# Designing a nanobody against a Heterostelium pallidum peptidylprolyl isomerase

Target, the peptidylprolyl isomerase: MGVDKVVIKAGNGIKPPKGVTVTVHYIGKLKDGTIFDNSIKKGVPYTFKLGFGKVIKGWDQGVAEMSVGEKAELTITPDLGYGARGIPGVIPGNSVLIFEVELITFK

Starting nanobody, numbered sequentially along the chain: QVQLQESGGGLVQAGGSLRLSCAASGNVYSDDIFGWYRQAPGKEREFVAGIWLGRTFYADSVKGRFTISRDNAKNTVYLQMNSLKPEDTAVYYCAALRILDAYEYWGQGTQVTVSS

Co-folded model of the target and the binder:
């Protein structure tokens, strides 16, 4: 498993099943601490259909193990993130990604 | 969701200039990553230039000659191409990427041909 999860704040124990729409806040950073995305600063939570490849693989795997209200740190290996290509100018190739994620709700 | 339309390609002599435009429509966000890629015949598509939150990025082969910019009010991304070389001949594609999304949006491409 290329996603390591460390719980920061416990949730209620109710995990989102595959196929539900989840709503999260997150902060994404590189291993050196560089923040490349922050939904809280943008003021808009991120919503996606879980487990259907709508997001990078590390998120489909990591968020599925979270419960509602949980805040966790996900460490994602490059193969479950942006791979060897990265995102030119934003995320270098072969980057480990670190996300602090809060699962707000699902429906 | 996001649709991209390139324009501004054509035939130009070496040393000349062209400006490419990429009109973005649909659900476009200010923090979307826009980029230009190019593909010469028989070669893989390669990164040329990108722009994200006002920050610009360039392939080494075009640094100092190409400039990317974005007009947020018009949702249009530009590539100013100066000091063109025959090696710049390719189909140029505009692309848009949203961080975390698993997929990218691509335009149809515009041909740039640089004659010696």
């Amino acid at each position: 498993m290329g996603v390591d999860k460390v719980v920061i704040k416990a949730g209620n124990g109710i995990k989102p099943p595959k196929g539900v729409t989840v709503t999260v806040h997150y902060i994404g950073k590189l291993k050196d601490g560089t923040i490349f995305d922050n939904s809280i600063k943008k003021g808009v939570p991120y919503t996606f259909k879980l487990g259907f490849g709508k997001v990078i693989k590390g998120w489909d795997q990591g968020v599925a193990e979270m419960s509602v209200g949980e805040k966790a740190e996900l460490t994602i290996t490059p193969d479950l993130g942006y791979g060897a290509r990265g995102i030119p100018g934003v995320i270098p190739g072969n980057s480990v990604l670190i996300f602090e994620v809060e699962l707000i709700t699902f429906k | 969701q996001v649709q991209l339309q390139e324009s501004g390609g054509g035939l130009v002599q070496a040393g000349g200039s062209l400006r490419l435009s990429c009109a973005a429509s649909g659900n476009v966000y200010s923090d979307d990553i826009f980029g230009w890629y190019r593909q010469a015949p028989g070669k893989e598509r390669e990164f040329v230039a990108g722009i994200w939150l006002g920050r610009t990025f360039y392939a080494d082969s075009v640094k100092g000659r190409f400039t990317i910019s974005r007009d947020n009010a018009k949702n249009t991304v530009y590539l100013q191409m100066n000091s063109l070389k025959p090696e710049d001949t390719a189909v140029y594609y505009c692309a848009a990427l949203r961080i975390l999304d698993a997929y990218e949006y691509w335009g149809q491409g515009t041909q740039v041909t640089v004659s010696s």

Every structure and every effect on binding described here comes from computational prediction, and none is measured.

## CDR2 and CDR3

Q: What do Trp52Leu, Phe57Glu and Leu100Phe together do to the starting nanobody?

A: Predicted binding is greatly reduced. Originally, binder Trp52 rests against target Phe36 and Val90, and Phe57 against target Gly89. Binder Leu100 fills a hydrophobic pocket formed by target Tyr26, Tyr46, Ile56, Trp59 and Phe99. The candidate cannot be placed reliably, so its contacts are unknown and no single replacement can be blamed.

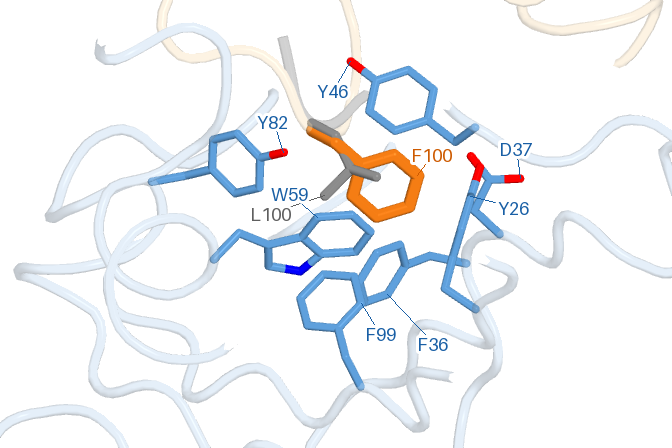
Leu100Phe among target residues including Tyr26, Tyr46 and Trp59, with the old side chain gray, the new one orange and the target's residues blue. Dashes in these pictures mark polar contacts in a single prediction; the description keeps to bonds found in a majority of the models.

Q: How does Trp52Tyr fare alone?

A: Predicted affinity increases. The tyrosine keeps the contact with target Val90 and trades tryptophan's packing against Phe36 for a hydrogen bond to that residue's backbone, a plausible source of the gain. Binder Phe57 now also reaches Val90, while Ile33 loses it. This candidate becomes the parent sequence, the best design so far, on which new replacements are made and judged.

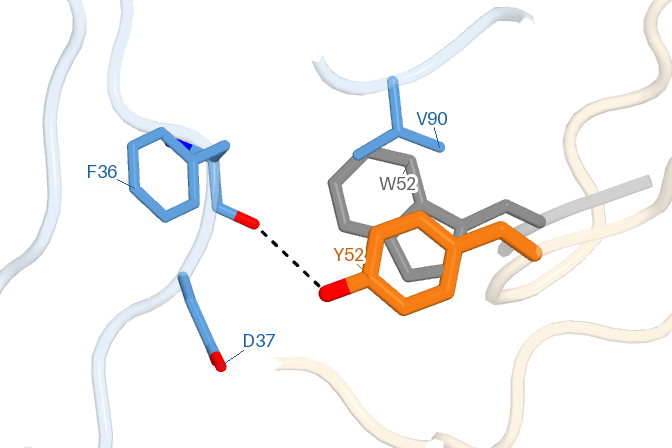
Trp52Tyr beside target Phe36, Asp37 and Val90.

Q: What follows from Glu104Ile in CDR3?

A: It is predicted to diminish binding. Binder Glu104 forms a salt bridge with target Arg85, which the uncharged isoleucine only grazes. Binder Ala102 also loses its packing against target Lys54. An acid seems the better partner for this arginine, and Glu104 stays.

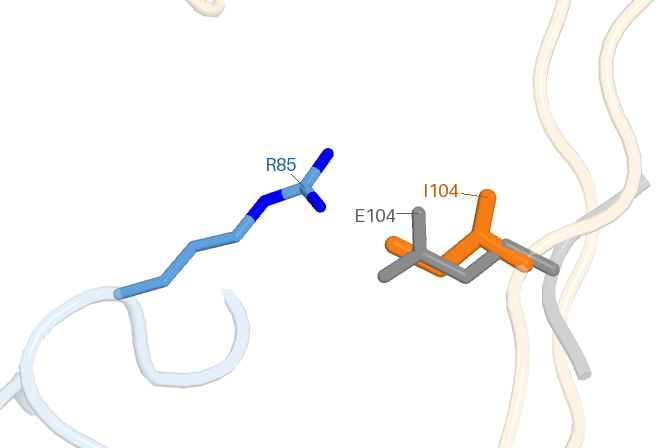
Glu104Ile and target Arg85.

## CDR1 and CDR2

Q: What happens with Asp31Asn, Ile33Thr and Phe57Tyr?

A: Predicted affinity decreases sharply. In the parent sequence, Asp31 forms a salt bridge with target Lys42, Ile33 lies against target Ile87, and Phe57 covers target Gly89 and Val90. Removing a charge and adding polarity beside nonpolar residues could both hurt, but the candidate has no dependable modelled position to check this against. The parent sequence is kept.

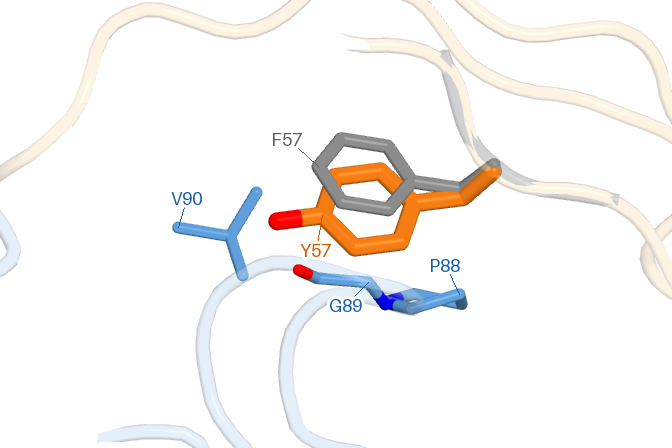
Phe57Tyr near target Pro88, Gly89 and Val90, with the candidate laid onto the earlier design's pose.

Q: And with Ile33Val, Tyr52His and Phe57Tyr?

A: Predicted binding is much reduced, so the parent sequence stands. Binder Val33 still meets target Ile87. His52 retains target Val90 but lacks the hydrogen bond to the Phe36 backbone, and Tyr57 shifts from target Gly89 and Val90 to Pro88 and Gly89. Binder Asp31 also comes near the like charge of target Asp37. The missing hydrogen bond may matter, though its effect is not isolated.

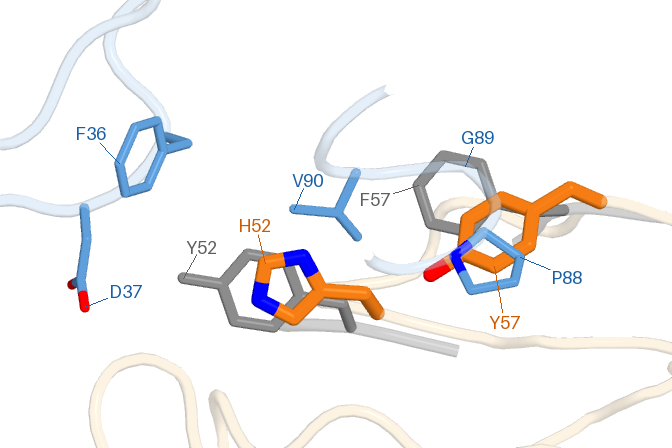
Phe57Tyr and Tyr52His with target Phe36, Asp37, Pro88, Gly89 and Val90.

## CDR3 and its neighboring loops

Q: What is the effect of Leu97Ala?

A: Predicted affinity decreases steeply, and Leu97 is retained. The leucine only brushes target Ile87, and alanine makes no lasting contact with the target. So small a change in contacts does not explain the result. A larger side chain here may help support the shape of CDR3.

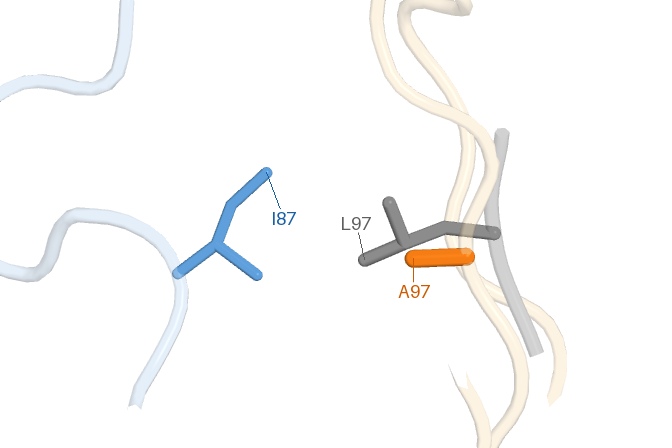
Leu97Ala beside target Ile87.

Q: How do Phe57Pro, Leu100Phe and Ala102Tyr fare together?

A: They are predicted to diminish binding greatly and are discarded. In the parent sequence, Phe57 covers target Gly89 and Val90, and Leu100 occupies the pocket. Ala102 sits against target Lys54 and Val55, with a backbone hydrogen bond to Lys54. Two added rings might crowd these sites, but the candidate's placement is too uncertain to say.

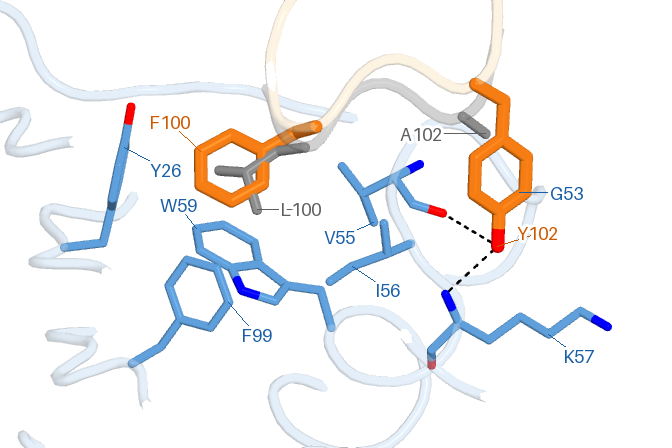
Leu100Phe and Ala102Tyr with target residues including Tyr26, Val55, Ile56 and Trp59.

Q: What does Asp101Pro do?

A: Predicted binding is severely reduced, and the parent sequence stays. Binder Asp101 hydrogen bonds to target Tyr46. Proline has neither a side-chain acceptor nor a backbone NH, and it restricts the loop's geometry. Any of these could contribute, as no reliable bound arrangement emerges.

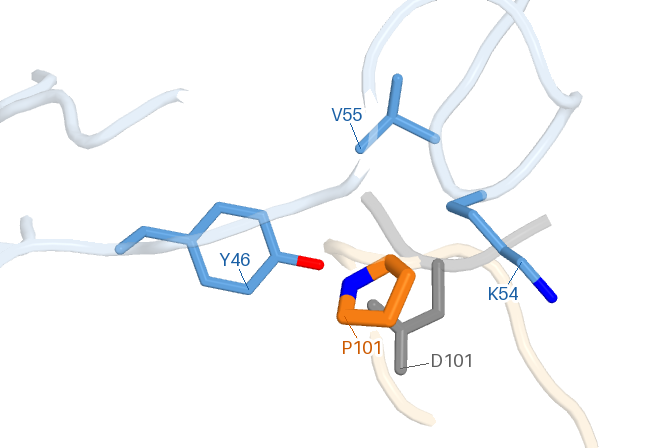
Asp101Pro near target Tyr46, Lys54 and Val55.

Q: What comes of Asp31Pro, Tyr52Leu and Asp101Ser?

A: Predicted affinity decreases by a wide margin, and none is kept. The original residues supply the salt bridge to target Lys42 and the hydrogen bonds to the target's Phe36 backbone and Tyr46. Proline and leucine cannot reproduce the first two, and serine may be too short for the third. This is inference, since the candidate's position on the target is unresolved.

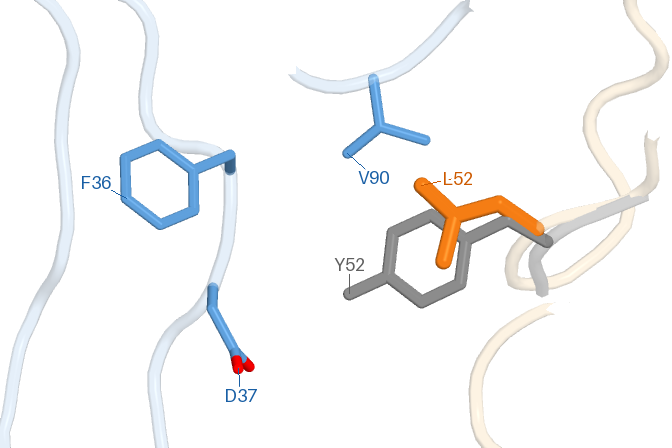
Tyr52Leu near target Phe36, Asp37 and Val90, with the candidate laid onto the earlier design's pose.

Q: How does Asp101Tyr compare with the parent sequence?

A: Predicted binding is reduced, so Asp101 stays. The new ring leans against target Tyr46, but the hydrogen bond is gone, and binder Asp31 comes close to target Asp37. Packing alone appears not to make up for the polar interaction.

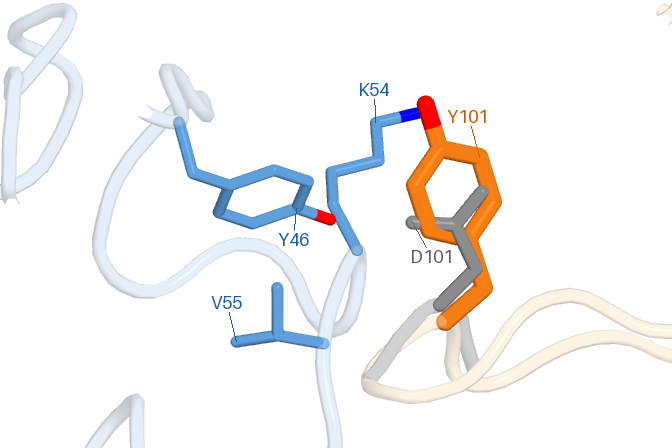
Asp101Tyr near target Tyr46, Lys54 and Val55.

## The aromatic pocket and its rim

Q: What results from Leu100Arg?

A: It is predicted to diminish binding substantially and is dropped. Arginine keeps leucine's backbone hydrogen bonds to target Ile56 and Tyr82, and adds a hydrogen bond to Tyr26 and a salt bridge with Asp37. However, it loses packing against Ile56 and Phe99 and approaches the positive Lys42. Burying a charge in this hydrophobic pocket probably costs more than the new bonds return.

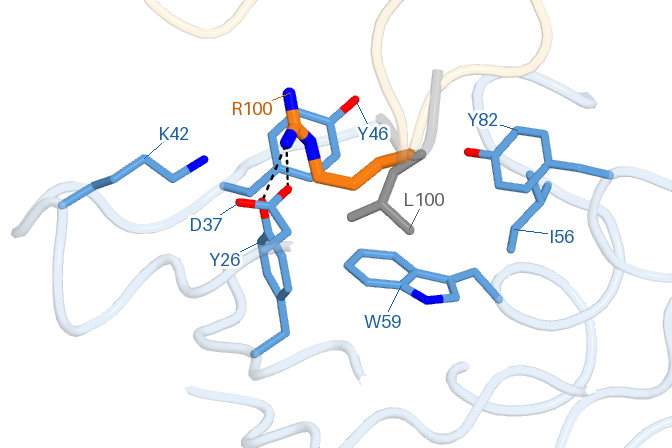
Leu100Arg among target Tyr26, Asp37, Lys42, Tyr46, Ile56, Trp59 and Tyr82.

Q: What about Leu97Phe, Ile99Phe and Leu100Ile?

A: Predicted affinity decreases, leaving the parent sequence in place. The phenylalanine at binder position 99 keeps target Phe36 and Asp37 and adds Ile87, Val90 and Ile91. Binder Ile100 packs against target Val55 instead of Ile56, and Phe97 skims target Arg85 instead of Ile87. Meanwhile, binder Tyr52 and Asp101 lose their hydrogen bonds to target Phe36 and Tyr46. The added bulk may disturb those bonds, though no one replacement can be singled out.

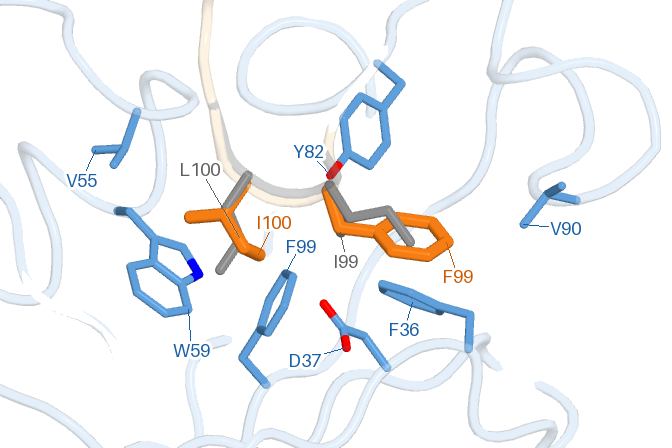
Leu100Ile and Ile99Phe with target residues including Phe36, Val55, Trp59 and Val90.

Q: What is the effect of Leu100Pro?

A: Predicted binding is greatly improved, and this candidate becomes the parent sequence. Proline keeps the packing against target Tyr26, Tyr46 and Trp59 and the backbone hydrogen bonds to Ile56 and Tyr82. It gives up packing against Ile56 and Phe99 and gains Val55. Elsewhere, binder Ile33 regains target Val90, and binder Tyr37 hydrogen bonds to target Arg85.

Enzymes of this kind act on peptide bonds preceding proline, so the compact ring may suit the pocket especially well. It may also stiffen CDR3 in a favorable shape.

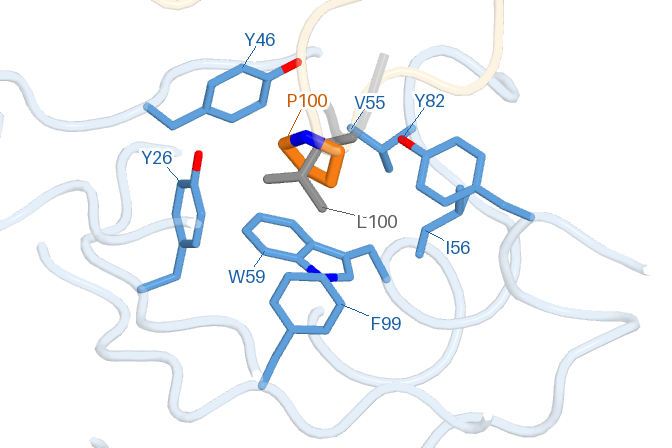
Leu100Pro among target Tyr26, Tyr46, Val55, Ile56, Trp59, Tyr82 and Phe99.

Q: How do Asp32Met, Leu97Arg and Asp101Glu fare on top of Pro100?

A: Together they are predicted to boost binding, and all three enter the parent sequence. Binder Glu101 keeps aspartate's hydrogen bonds to target Tyr46 and Tyr82, and its longer chain also rests against Tyr46. Arg97 lies against target Tyr82 and Ile87, as Leu97 does once Pro100 is present. Position 32 has no stable target contact before or after.

Binder Tyr37 loses its bond to target Arg85, and Pro100 its contact with target Val55. Glutamate's extra packing is a possible reason for the gain, but the credit cannot be divided.

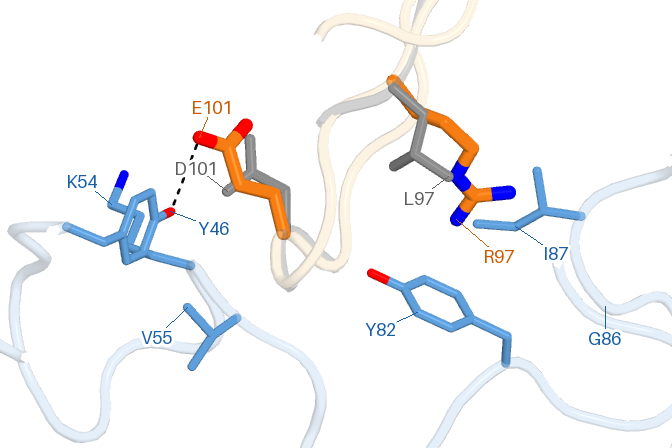
Asp101Glu and Leu97Arg with target residues including Tyr46, Tyr82 and Ile87.

## The CDR2 edge

Q: What does Arg55Gln do?

A: Predicted binding is essentially unchanged, and the parent sequence keeps Arg55. The arginine makes only glancing contact with target Gly89, and glutamine has no consistent partner on the target. This position seems to contribute little.

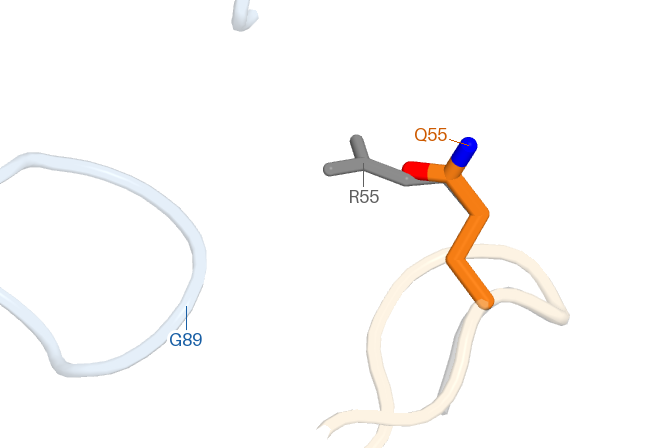
Arg55Gln near target Gly89.

## CDR3 in the pocket

Q: What happens with Pro100Leu in this parent sequence?

A: Predicted affinity decreases, so Pro100 stays. Leucine reaches target Phe99 but lacks proline's backbone hydrogen bond to target Tyr82. Binder Ile99 takes over that bond and gains target Ile91, while losing its backbone bond to Tyr26 and its packing against Ile87 and Phe99. Proline apparently helps seat its neighbor too.

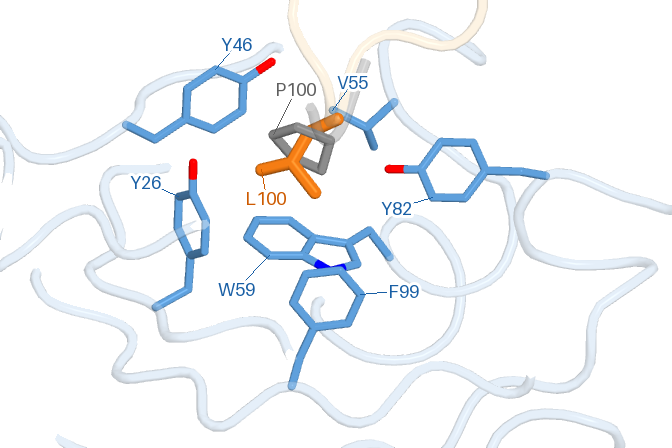
Pro100Leu among target Tyr26, Tyr46, Val55, Trp59, Tyr82 and Phe99.

Q: And with Pro100Phe?

A: Predicted binding is strongly reduced, and Pro100 is retained. The ring still meets target Tyr26 and Trp59 and adds Asp37 and Phe99, but loses Tyr46 and the backbone bond to Tyr82. Binder Ile99 again takes over that bond and loses its hold on target Tyr26, Ile87 and Phe99. Phenylalanine seems too bulky to preserve the loop's fit.

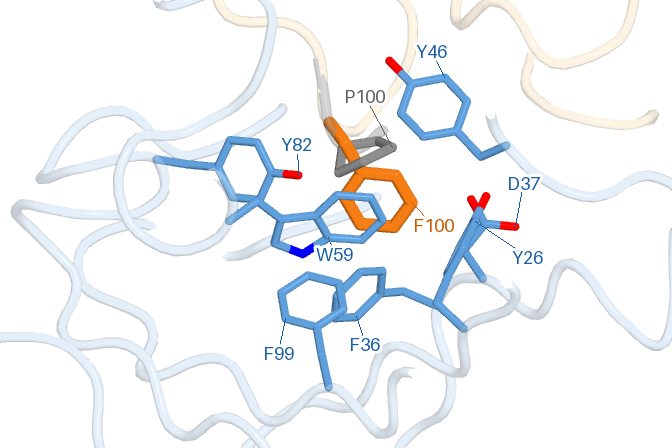
Pro100Phe among target residues including Tyr26, Asp37, Tyr46, Trp59 and Phe99.

## What this target wants from a binder

The best design overall carries Asp32Met, Trp52Tyr, Leu97Arg, Leu100Pro and Asp101Glu. Its predicted binding is greatly improved over the start, and its interface is modelled with confidence.

Final nanobody: QVQLQESGGGLVQAGGSLRLSCAASGNVYSDMIFGWYRQAPGKEREFVAGIYLGRTFYADSVKGRFTISRDNAKNTVYLQMNSLKPEDTAVYYCAARRIPEAYEYWGQGTQVTVSS

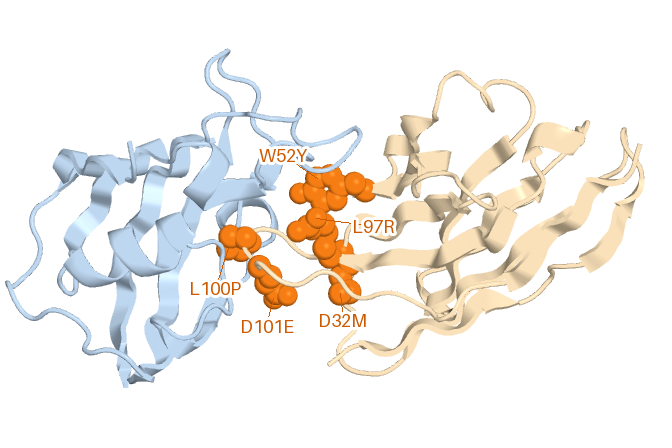
The whole final complex, with the target pale blue, the binder pale orange and side chains that differ from the start as orange spheres.

Above all, the predictions favor a compact, nonpolar residue at binder position 100, facing target Tyr26, Tyr46 and Trp59. Proline does best and leucine less well, while arginine and phenylalanine fare poorly. Backbone hydrogen bonds from binder positions 99 to 102 hold this stretch against target Tyr26, Ile56, Tyr82 and Lys54.

Around the pocket, they favor an acid at 101 that hydrogen bonds to target Tyr46, tyrosine at 52 to reach the target's Phe36 backbone, and a long side chain at 97. Glutamate is preferred over isoleucine at 104, although its salt bridge with target Arg85 is not among the final design's contacts. Position 55 tolerates glutamine.

The best design also keeps Asp31 paired with target Lys42, Ala102 against target Val55, and hydrophobic Ile33, Phe47, Phe57 and Ile99 along the target's Ile87 to Val90 loop. None of these is tested alone.

The predictions argue against charge or bulk in the pocket, alanine at 97, proline or tyrosine at 101, and extra packing gained at the expense of the surrounding hydrogen bonds.